A Sushi domain offers a binder little room to hide a greasy side chain. The site here, on a Sushi domain of mouse SVEP1 (Sushi, von Willebrand factor type A, EGF and pentraxin domain-containing protein 1), combines short strands rich in serine, threonine and glutamine with loops carrying prolines, lysines and arginines. An antibody Fv has to pack against this surface while satisfying its polar groups. All structures and outcomes below are computed, and none comes from an experiment.

The target sequence is: RHCATFQKPKGVIISPPSCGKQPARPGMTCQLSCRQGYILSGVREVRCATSGKWSAKVQTAVCKD

The starting Fv is: VH: QVQLKESGPDLVQPSQTLSLTCTVSGFSLTTSEMHWVRQPPGKGLEWVGTLYREGFTYYNSALKSRLSISRDTSKNQVFLKLSSLETEDTAMYYCTRTYFNPYRGTLDIYWGQGTSVTVSS VL: DIQMTQTTSSLSASLGDRVTFSCRASQDVDIYLNWYQQKPDGTVKLLIFYADDLHSGVPSRFSGSGSGTDYSLTIANLEQEDFATYFCQQTYDEPLTFGSGTKLEIK

In silico complex, binder last:
Amino acid sequence: RHCATFQKPKGVIISPPSCGKQPARPGMTCQLSCRQGYILSGVREVRCATSGKWSAKVQTAVCKD
Amino acid sequence: QVQLKESGPDLVQPSQTLSLTCTVSGFSLTTSEMHWVRQPPGKGLEWVGTLYREGFTYYNSALKSRLSISRDTSKNQVFLKLSSLETEDTAMYYCTRTYFNPYRGTLDIYWGQGTSVTVSS
Amino acid sequence: DIQMTQTTSSLSASLGDRVTFSCRASQDVDIYLNWYQQKPDGTVKLLIFYADDLHSGVPSRFSGSGSGTDYSLTIANLEQEDFATYFCQQTYDEPLTFGSGTKLEIK
Repeated sequence: RHCATFQKPKGVIISPPSCGKQPARPGMTCQLSCRQGYILSGVREVRCATSGKWSAKVQTAVCKD
Repeated sequence: QVQLKESGPDLVQPSQTLSLTCTVSGFSLTTSEMHWVRQPPGKGLEWVGTLYREGFTYYNSALKSRLSISRDTSKNQVFLKLSSLETEDTAMYYCTRTYFNPYRGTLDIYWGQGTSVTVSS
Repeated sequence: DIQMTQTTSSLSASLGDRVTFSCRASQDVDIYLNWYQQKPDGTVKLLIFYADDLHSGVPSRFSGSGSGTDYSLTIANLEQEDFATYFCQQTYDEPLTFGSGTKLEIK
């Protein structure tokens, strides 16, 4: 029922910052972005589904110059 | 314009339950993290707990057994209830709003003016 | 729990001075470090988020730096309104802990 922990991609901002550090309840949303001067490629948001799966893989997020 | 205003009793007795309200305007509670922070007289700031955008809560472990944070999104209100009050719970209580802009990668954090609570027998 | 240490409880400085506040975390907090100003009347404002990003409306004489466990806030060209107490806060992990604060006093 809970979604697994994950490791935040390097150089990506995640909100809330604790996202991925503990198993998440269904409905939890993690937002991804870059610091100013960088452009986010890949997923911008992941949500914990009732199945216990994240809606996408956060590891696809990359901040590019 | 973003506004936050804390309200509640200024004097309560030990063993009673503190009930505080944070009334907000200028933003939606479902897009922001809301926090309660307190500051005992002459001391530093202490995080009390967080209400996340989705409605989930996370509490300071030192207070967790006595603490409840909730909201009413239709009334633009966030609530703090702290039971079994002790004199050490005397503090200025603040509600705060954190908004994360995922497109800019920026934070906006706003504090209410605070409300003073004295726990005295 | 992550401890945030501001070893200096007060600093004295004159108008026009440059001052630096220090904040140390007991473990790596990445960049999730905020700086706040608290006026004597109790009002609190965000100055810096993500260690070195200036919050909207904050004068450019304020700046932040640091990473990992060591962070600094610098005020250049001190003005009368800058005499206040400055707190750091980590938001890396709950509990979202604050430093004890450094009071900036007029010399």

Numbering runs sequentially along each chain, without an antibody numbering scheme. Binder residues are marked heavy or light, and all others belong to the target. Each variant is built on and compared with the incumbent, the best design so far.

## Heavy P102D/T106S

Heavy P102D/T106S, two swaps in CDR-H3, is predicted to bind far worse. In the starting design, heavy P102 packs against Q31 and hydrogen-bonds through its backbone to S33 and R44, while heavy T106 only grazes Q36. The variant cannot be placed reliably, so its contacts are unknown. Losing proline's rigidity may loosen the loop, but the swaps cannot be separated.

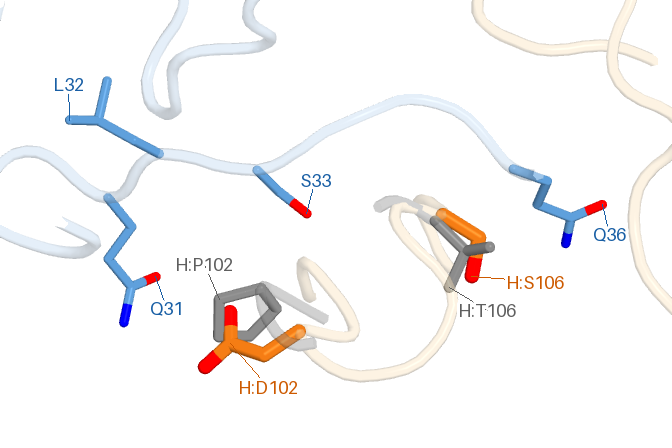
Heavy P102D/T106S laid onto the earlier pose near Q31, L32, S33 and Q36, with old side chains gray, new ones orange and target residues blue. Dashes in these pictures mark polar contacts in a single prediction; the text goes by what most predictions agree on, which may be fewer bonds.

## Light I31E

With light I31E, the modelled interface deteriorates sharply. The isoleucine in CDR-L1 lies against R35, and the glutamate variant yields no dependable pose. An acid beside an arginine looks attractive, but R35 already forms salt bridges with light D52 and D53. Another carboxylate may crowd negative charge while removing nonpolar packing.

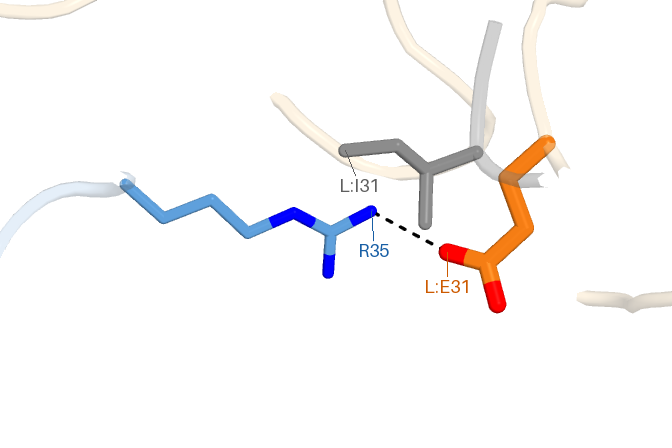
Light I31E beside target R35.

## Heavy F100Q and light D30H

Heavy F100Q with light D30H scores far below the incumbent. Heavy F100, in CDR-H3, covers I13, S15, Q31 and S33 on the target's strands, and light D30 forms a salt bridge with K8. The variant gives up both the ring and the charge, and its position on the target is uncertain. Either loss could be responsible.

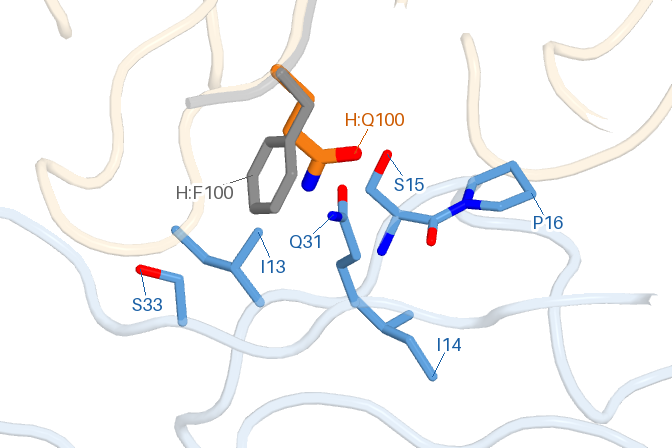
Heavy F100Q laid onto the earlier pose, near I13, S15, Q31 and S33.

## Light I31F/Y92H

Light I31F/Y92H is expected to hurt badly. Light I31 rests on R35, while light Y92, in CDR-L3, packs against K21 and reaches it with a backbone hydrogen bond. No trustworthy pose emerges. Phenylalanine might be too bulky, or histidine a poor neighbor for lysine, but neither idea can be checked here.

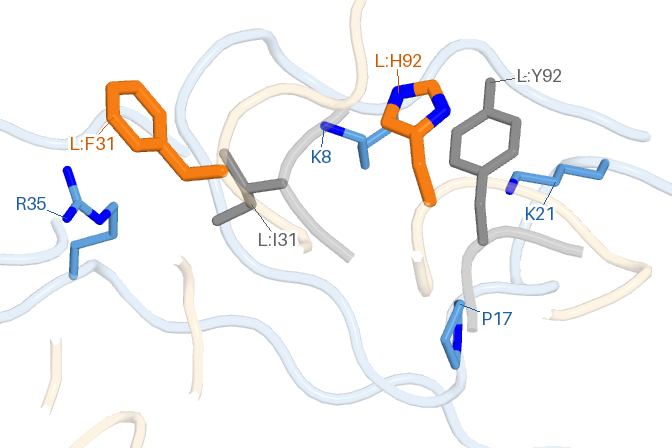
Light I31F/Y92H with K8, P17, K21 and R35.

## Light D52N/D53S

Light D52N/D53S is predicted to improve binding. Both CDR-L2 aspartates formed salt bridges with R35. Now light N52 hydrogen-bonds to that arginine, and light S53 just brushes Q36.

Why give up two salt bridges? Adjacent carboxylates repel each other and are costly to strip of water, so neutral polar groups may serve R35 more cheaply. The pair shares the credit and becomes the incumbent.

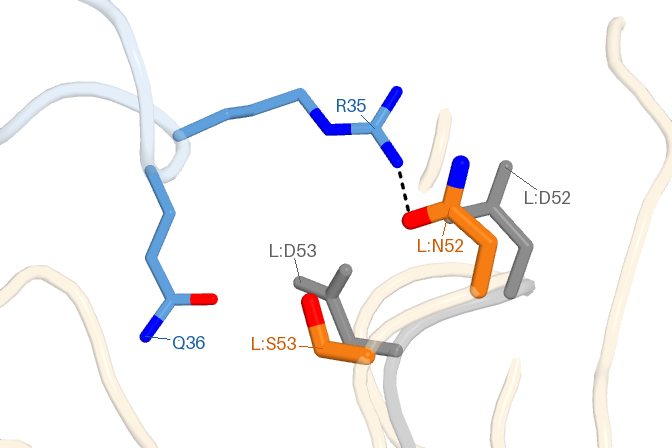
Light D52N/D53S next to R35 and Q36.

## Heavy R53T

Heavy R53T scores below the incumbent. This CDR-H2 arginine hydrogen-bonds to the backbones of S15 and T29 and the side chains of S15 and Q31, and it packs on Q31. Threonine, presumably too short, makes no lasting contact. The pose shifts, adding contacts with P17 and K10 but separating heavy Y52 from P16 and heavy E54 from T29. The arginine stays.

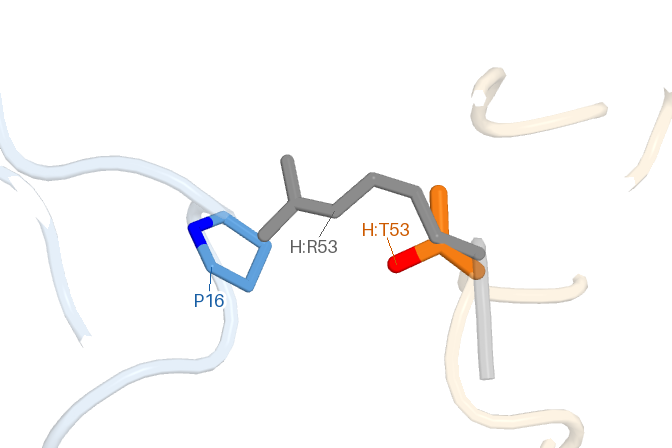
Heavy R53T near P16, with the old binder laid onto the new pose.

## Heavy E33M/E54T

The model puts heavy E33M/E54T far below the incumbent. Heavy E33, in CDR-H1, hardly reaches S15 and P16. Heavy E54, in CDR-H2, packs on M28 and hydrogen-bonds to both the backbone and side chain of T29. That makes it the likelier loss, although two swaps and an unreliable pose leave the cause open.

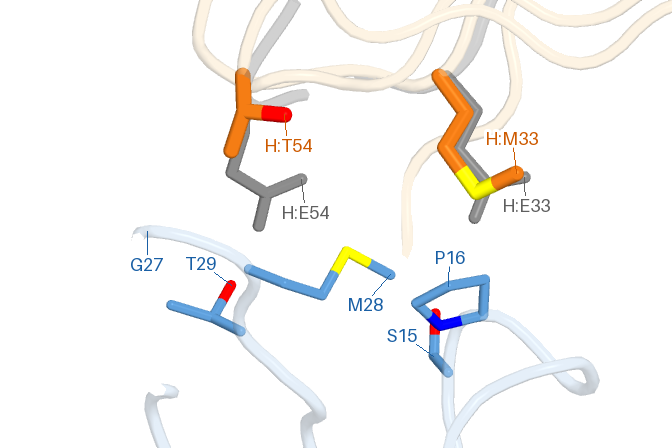
Heavy E33M/E54T laid onto the earlier pose, near S15, P16, G27, M28 and T29.

## Light Y92D

The single swap light Y92D is predicted to bind better. Tyrosine offered K21 packing and a backbone hydrogen bond. Aspartate forms salt bridges with both K8 and K21, plus a backbone hydrogen bond to K8. Light D93 also settles against K21, while light I31 leaves R35. An acid seems well suited to a spot within reach of two lysines, and this swap is carried forward.

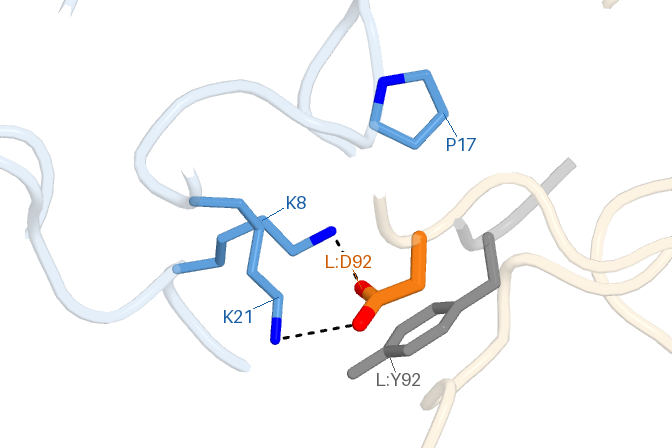
Light Y92D among K8, P17 and K21.

## Heavy F56S

Heavy F56S is predicted to impair binding severely. The CDR-H2 phenylalanine lies across R25, G27 and M28, where glycine's lack of a side chain lets a flat ring come close. Serine holds none of this, and heavy E54 also loses its hydrogen bonds to T29, which suggests that the ring steadies its neighbors. Light-chain gains at R35 and K21 do not compensate.

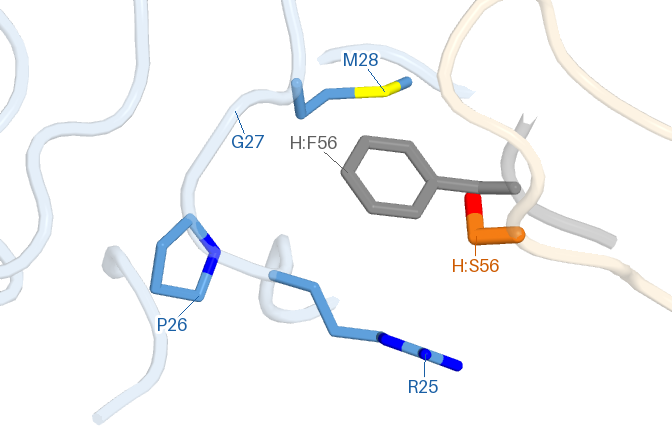
Heavy F56S facing R25, P26, G27 and M28.

## Heavy E54N

After heavy E54N, the modelled interface is much poorer. Glutamate packed on M28 and hydrogen-bonded to T29, whereas asparagine only skims G27 and M28. Being shorter and neutral, it probably lacks the reach or the acceptor strength. The light chain picks up contacts at G11, I13 and R35, but heavy F56 loses G27, light Y32 loses P17 and light E94 loses S18.

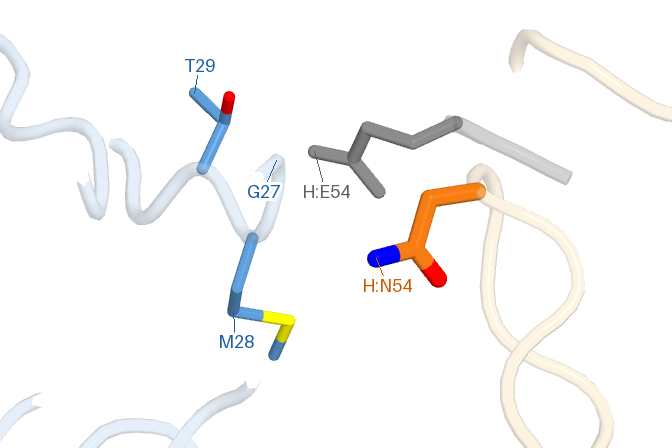
Heavy E54N alongside G27, M28 and T29.

## Heavy F100W and light S53W

Two tryptophans, heavy F100W and light S53W, score far below the incumbent. Heavy W100 packs on and hydrogen-bonds to S15, but abandons I13, Q31 and S33. Light S53, which hydrogen-bonds to R35 in the incumbent, gives way to a ring lying on I13 and R35. The pose moves, heavy Y52 trades P16 for S18 and K21, and heavy E54 releases T29. The added bulk may displace the Fv, though either ring could be the cause.

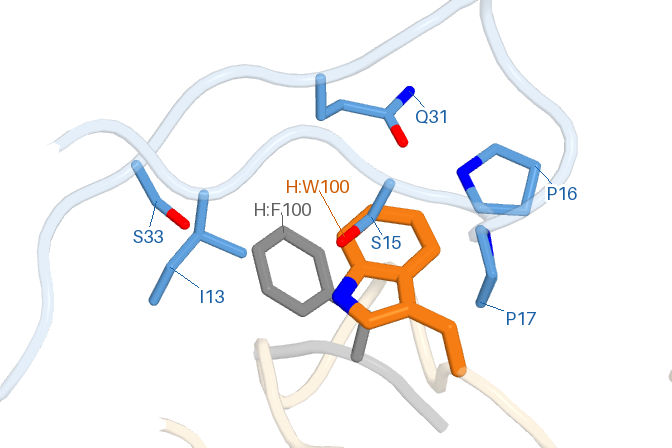
Heavy F100W with I13, S15, P16, P17, Q31 and S33.

## Heavy Y58L/F100H

Heavy Y58L/F100H is expected to bind much worse. In CDR-H2, heavy Y58 packed on and hydrogen-bonded to Q22, which leucine scarcely meets. Heavy H100 keeps the packing on I13 and S15 and adds hydrogen bonds to S15, Q31 and S33. However, heavy P102 and G105 lose their backbone bonds to S33. The new side-chain bonds may come at the expense of the loop's seating, though the leucine could also contribute.

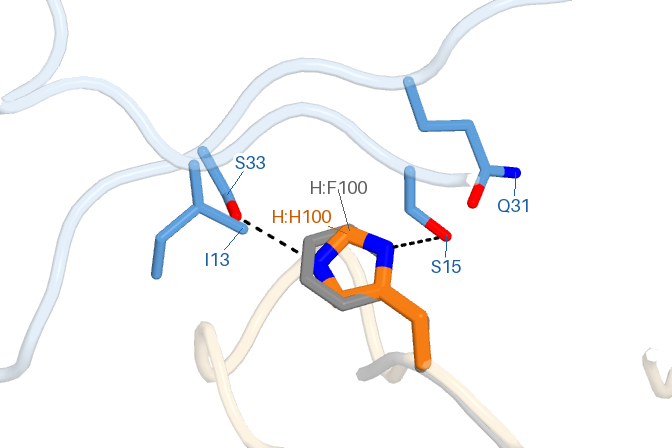
Heavy F100H against I13, S15, Q31 and S33.

## Heavy Y58D and light E94L

With heavy Y58D and light E94L, the modelled interface improves. Heavy position 58 exchanges its Q22 contacts for a salt bridge with R25. In CDR-L3, leucine packs on S18, where glutamate made a hydrogen bond. Heavy R53 gains a bond to T29, and heavy E54 comes off M28. The new charge pair may help, as may removing an acid next to light D92 and D93. Both swaps enter the incumbent, with their individual shares unknown.

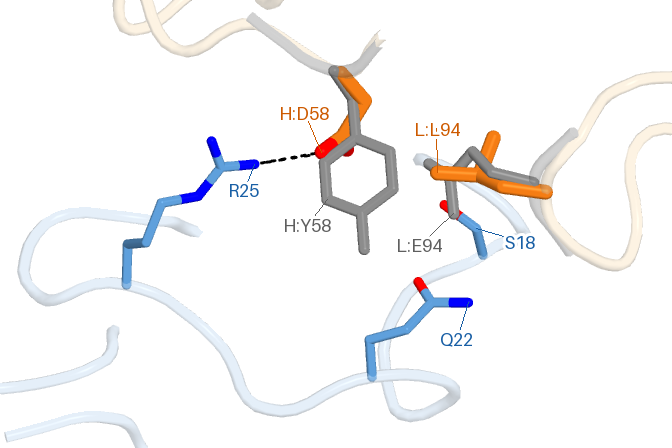
Light E94L and heavy Y58D with S18, Q22 and R25.

## Light S53D/L94F

Light S53D/L94F is predicted to bind far worse. Aspartate turns the hydrogen bond with R35 back into a salt bridge, and phenylalanine packs on S18 as leucine did. Light D28 loses its salt bridge with K10, while packing grows at M28 and R35. These contacts do not explain so large a drop. It fits the earlier preference for a neutral CDR-L2, but the larger ring may equally be at fault.

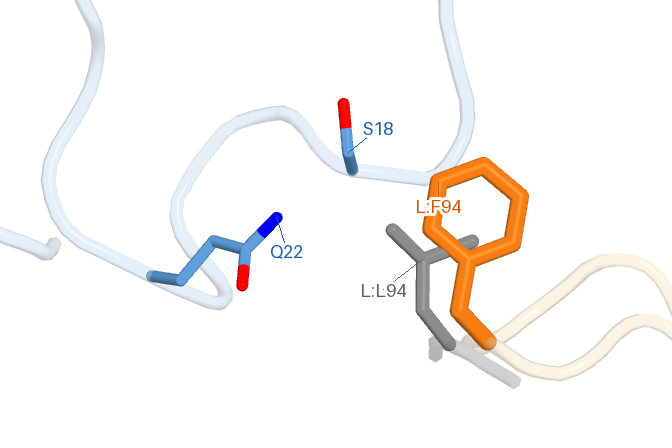
Light L94F near S18 and Q22.

## Heavy E33F/D58L

Heavy E33F/D58L is expected to hurt considerably. Heavy F33 packs on P16, which glutamate barely reached, but heavy Y52 loses that same proline, so the ring may only be displacing its neighbor. Heavy L58 forfeits the R25 salt bridge and finds no stable partner. Heavy R53 gains hydrogen bonds to S15 and T29, while light D28 loses K10 and light S53 loses R35.

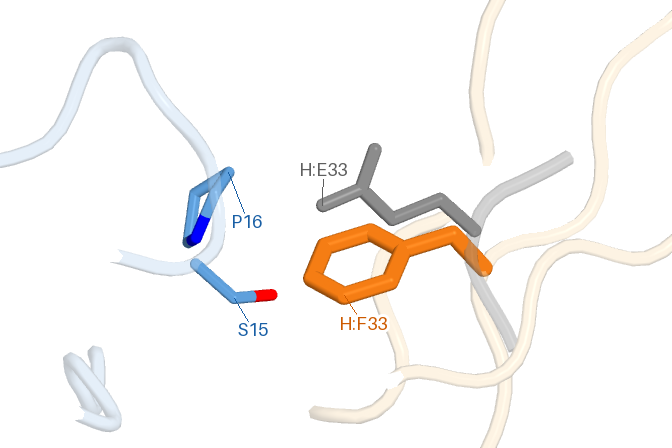
Heavy E33F beside S15 and P16.

## Heavy Y52F and light D30W

Heavy Y52F with light D30W scores about level with the incumbent. Heavy F52 keeps the packing on P16 and adds M28. Light D30 only grazed P9 and K10 in the incumbent, whereas tryptophan spreads over G11, V12 and I13. More packing appears nearby, but light D28 and S53 lose their bonds to K10 and R35. Nonpolar gains and polar losses may cancel, and the incumbent stands.

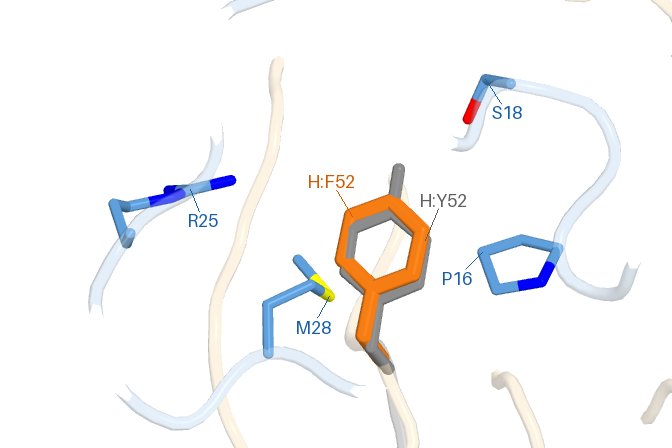
Heavy Y52F with P16, S18, R25 and M28.

## Heavy E54K/R104N

Predicted binding falls steeply with heavy E54K/R104N. Lysine cannot accept the hydrogen bonds that glutamate took from T29, and it only brushes G27 and T29. In CDR-H3, heavy position 104 skims S33 through Q36 with either side chain. Light-chain bonds to K8, K10 and R35 also disappear. Given the result for heavy E54N alone, losing the glutamate is the likelier cause.

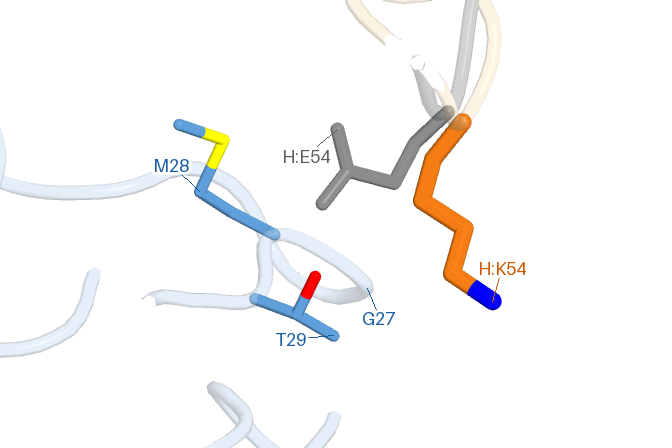
Heavy E54K near G27, M28 and T29.

## Heavy F100S and light T91W

Heavy F100S with light T91W scores well below the incumbent, a large drop. Serine hardly touches S15 and Q31, leaving the phenylalanine's patch uncovered, and heavy P102 and G105 lose their backbone bonds to S33. In CDR-L3, tryptophan packs on P17 as threonine did, but light Y32 moves from P17 to K8. A gap in one place and crowding in another could both contribute.

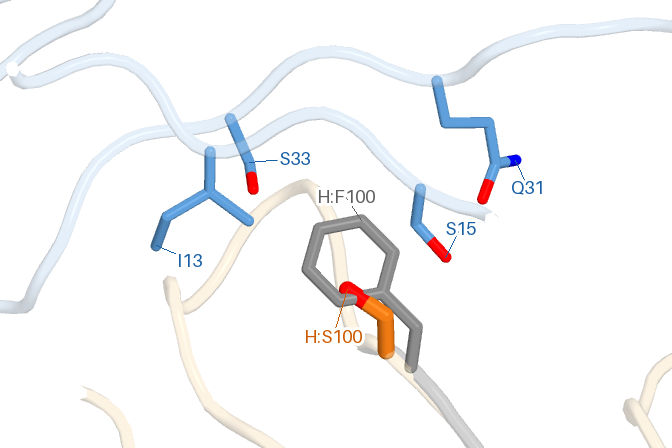
Heavy F100S facing I13, S15, Q31 and S33.

## What this target wants

The best design carries heavy Y58D and light D52N/D53S/Y92D/E94L. It scores far above the start, with a confidently modelled interface.

Its sequence is: VH: QVQLKESGPDLVQPSQTLSLTCTVSGFSLTTSEMHWVRQPPGKGLEWVGTLYREGFTDYNSALKSRLSISRDTSKNQVFLKLSSLETEDTAMYYCTRTYFNPYRGTLDIYWGQGTSVTVSS VL: DIQMTQTTSSLSASLGDRVTFSCRASQDVDIYLNWYQQKPDGTVKLLIFYANSLHSGVPSRFSGSGSGTDYSLTIANLEQEDFATYFCQQTDDLPLTFGSGTKLEIK

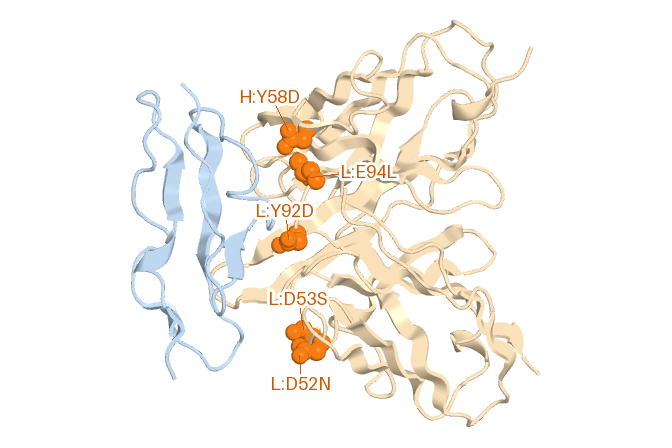
The final complex, with the target pale blue, the binder pale orange and side chains that differ from the start as orange spheres.

The predictions favor keeping the CDR-H2 core: a long hydrogen-bond donor at heavy R53 for T29 and Q31, a long acceptor at heavy E54 for T29, and a flat ring at heavy F56 over R25, G27 and M28. Single swaps support each of these. They also favor heavy F100 across I13, S15, Q31 and S33, with heavy P102 and G105 bonding to S33 through their backbones. Every variant replacing heavy F100 scores far lower, though each carries a second swap.

Around that core, the modelled interface uses aromatic residues at heavy Y52 on P16, light Y32 on P17 and light Y50 on I13. Acids are favored at particular spots: most clearly light D92 between K8 and K21, and probably heavy D58 at R25, which arrives together with light L94 on S18. At R35, the preference is for neutral polar partners, light N52 and S53.

The predictions argue against gathering acids around R35, shrinking the CDR-H2 anchors, or adding bulky rings where the surface is already covered. A new contact is worth little here if it unseats the hydrogen bonds to T29 or S33.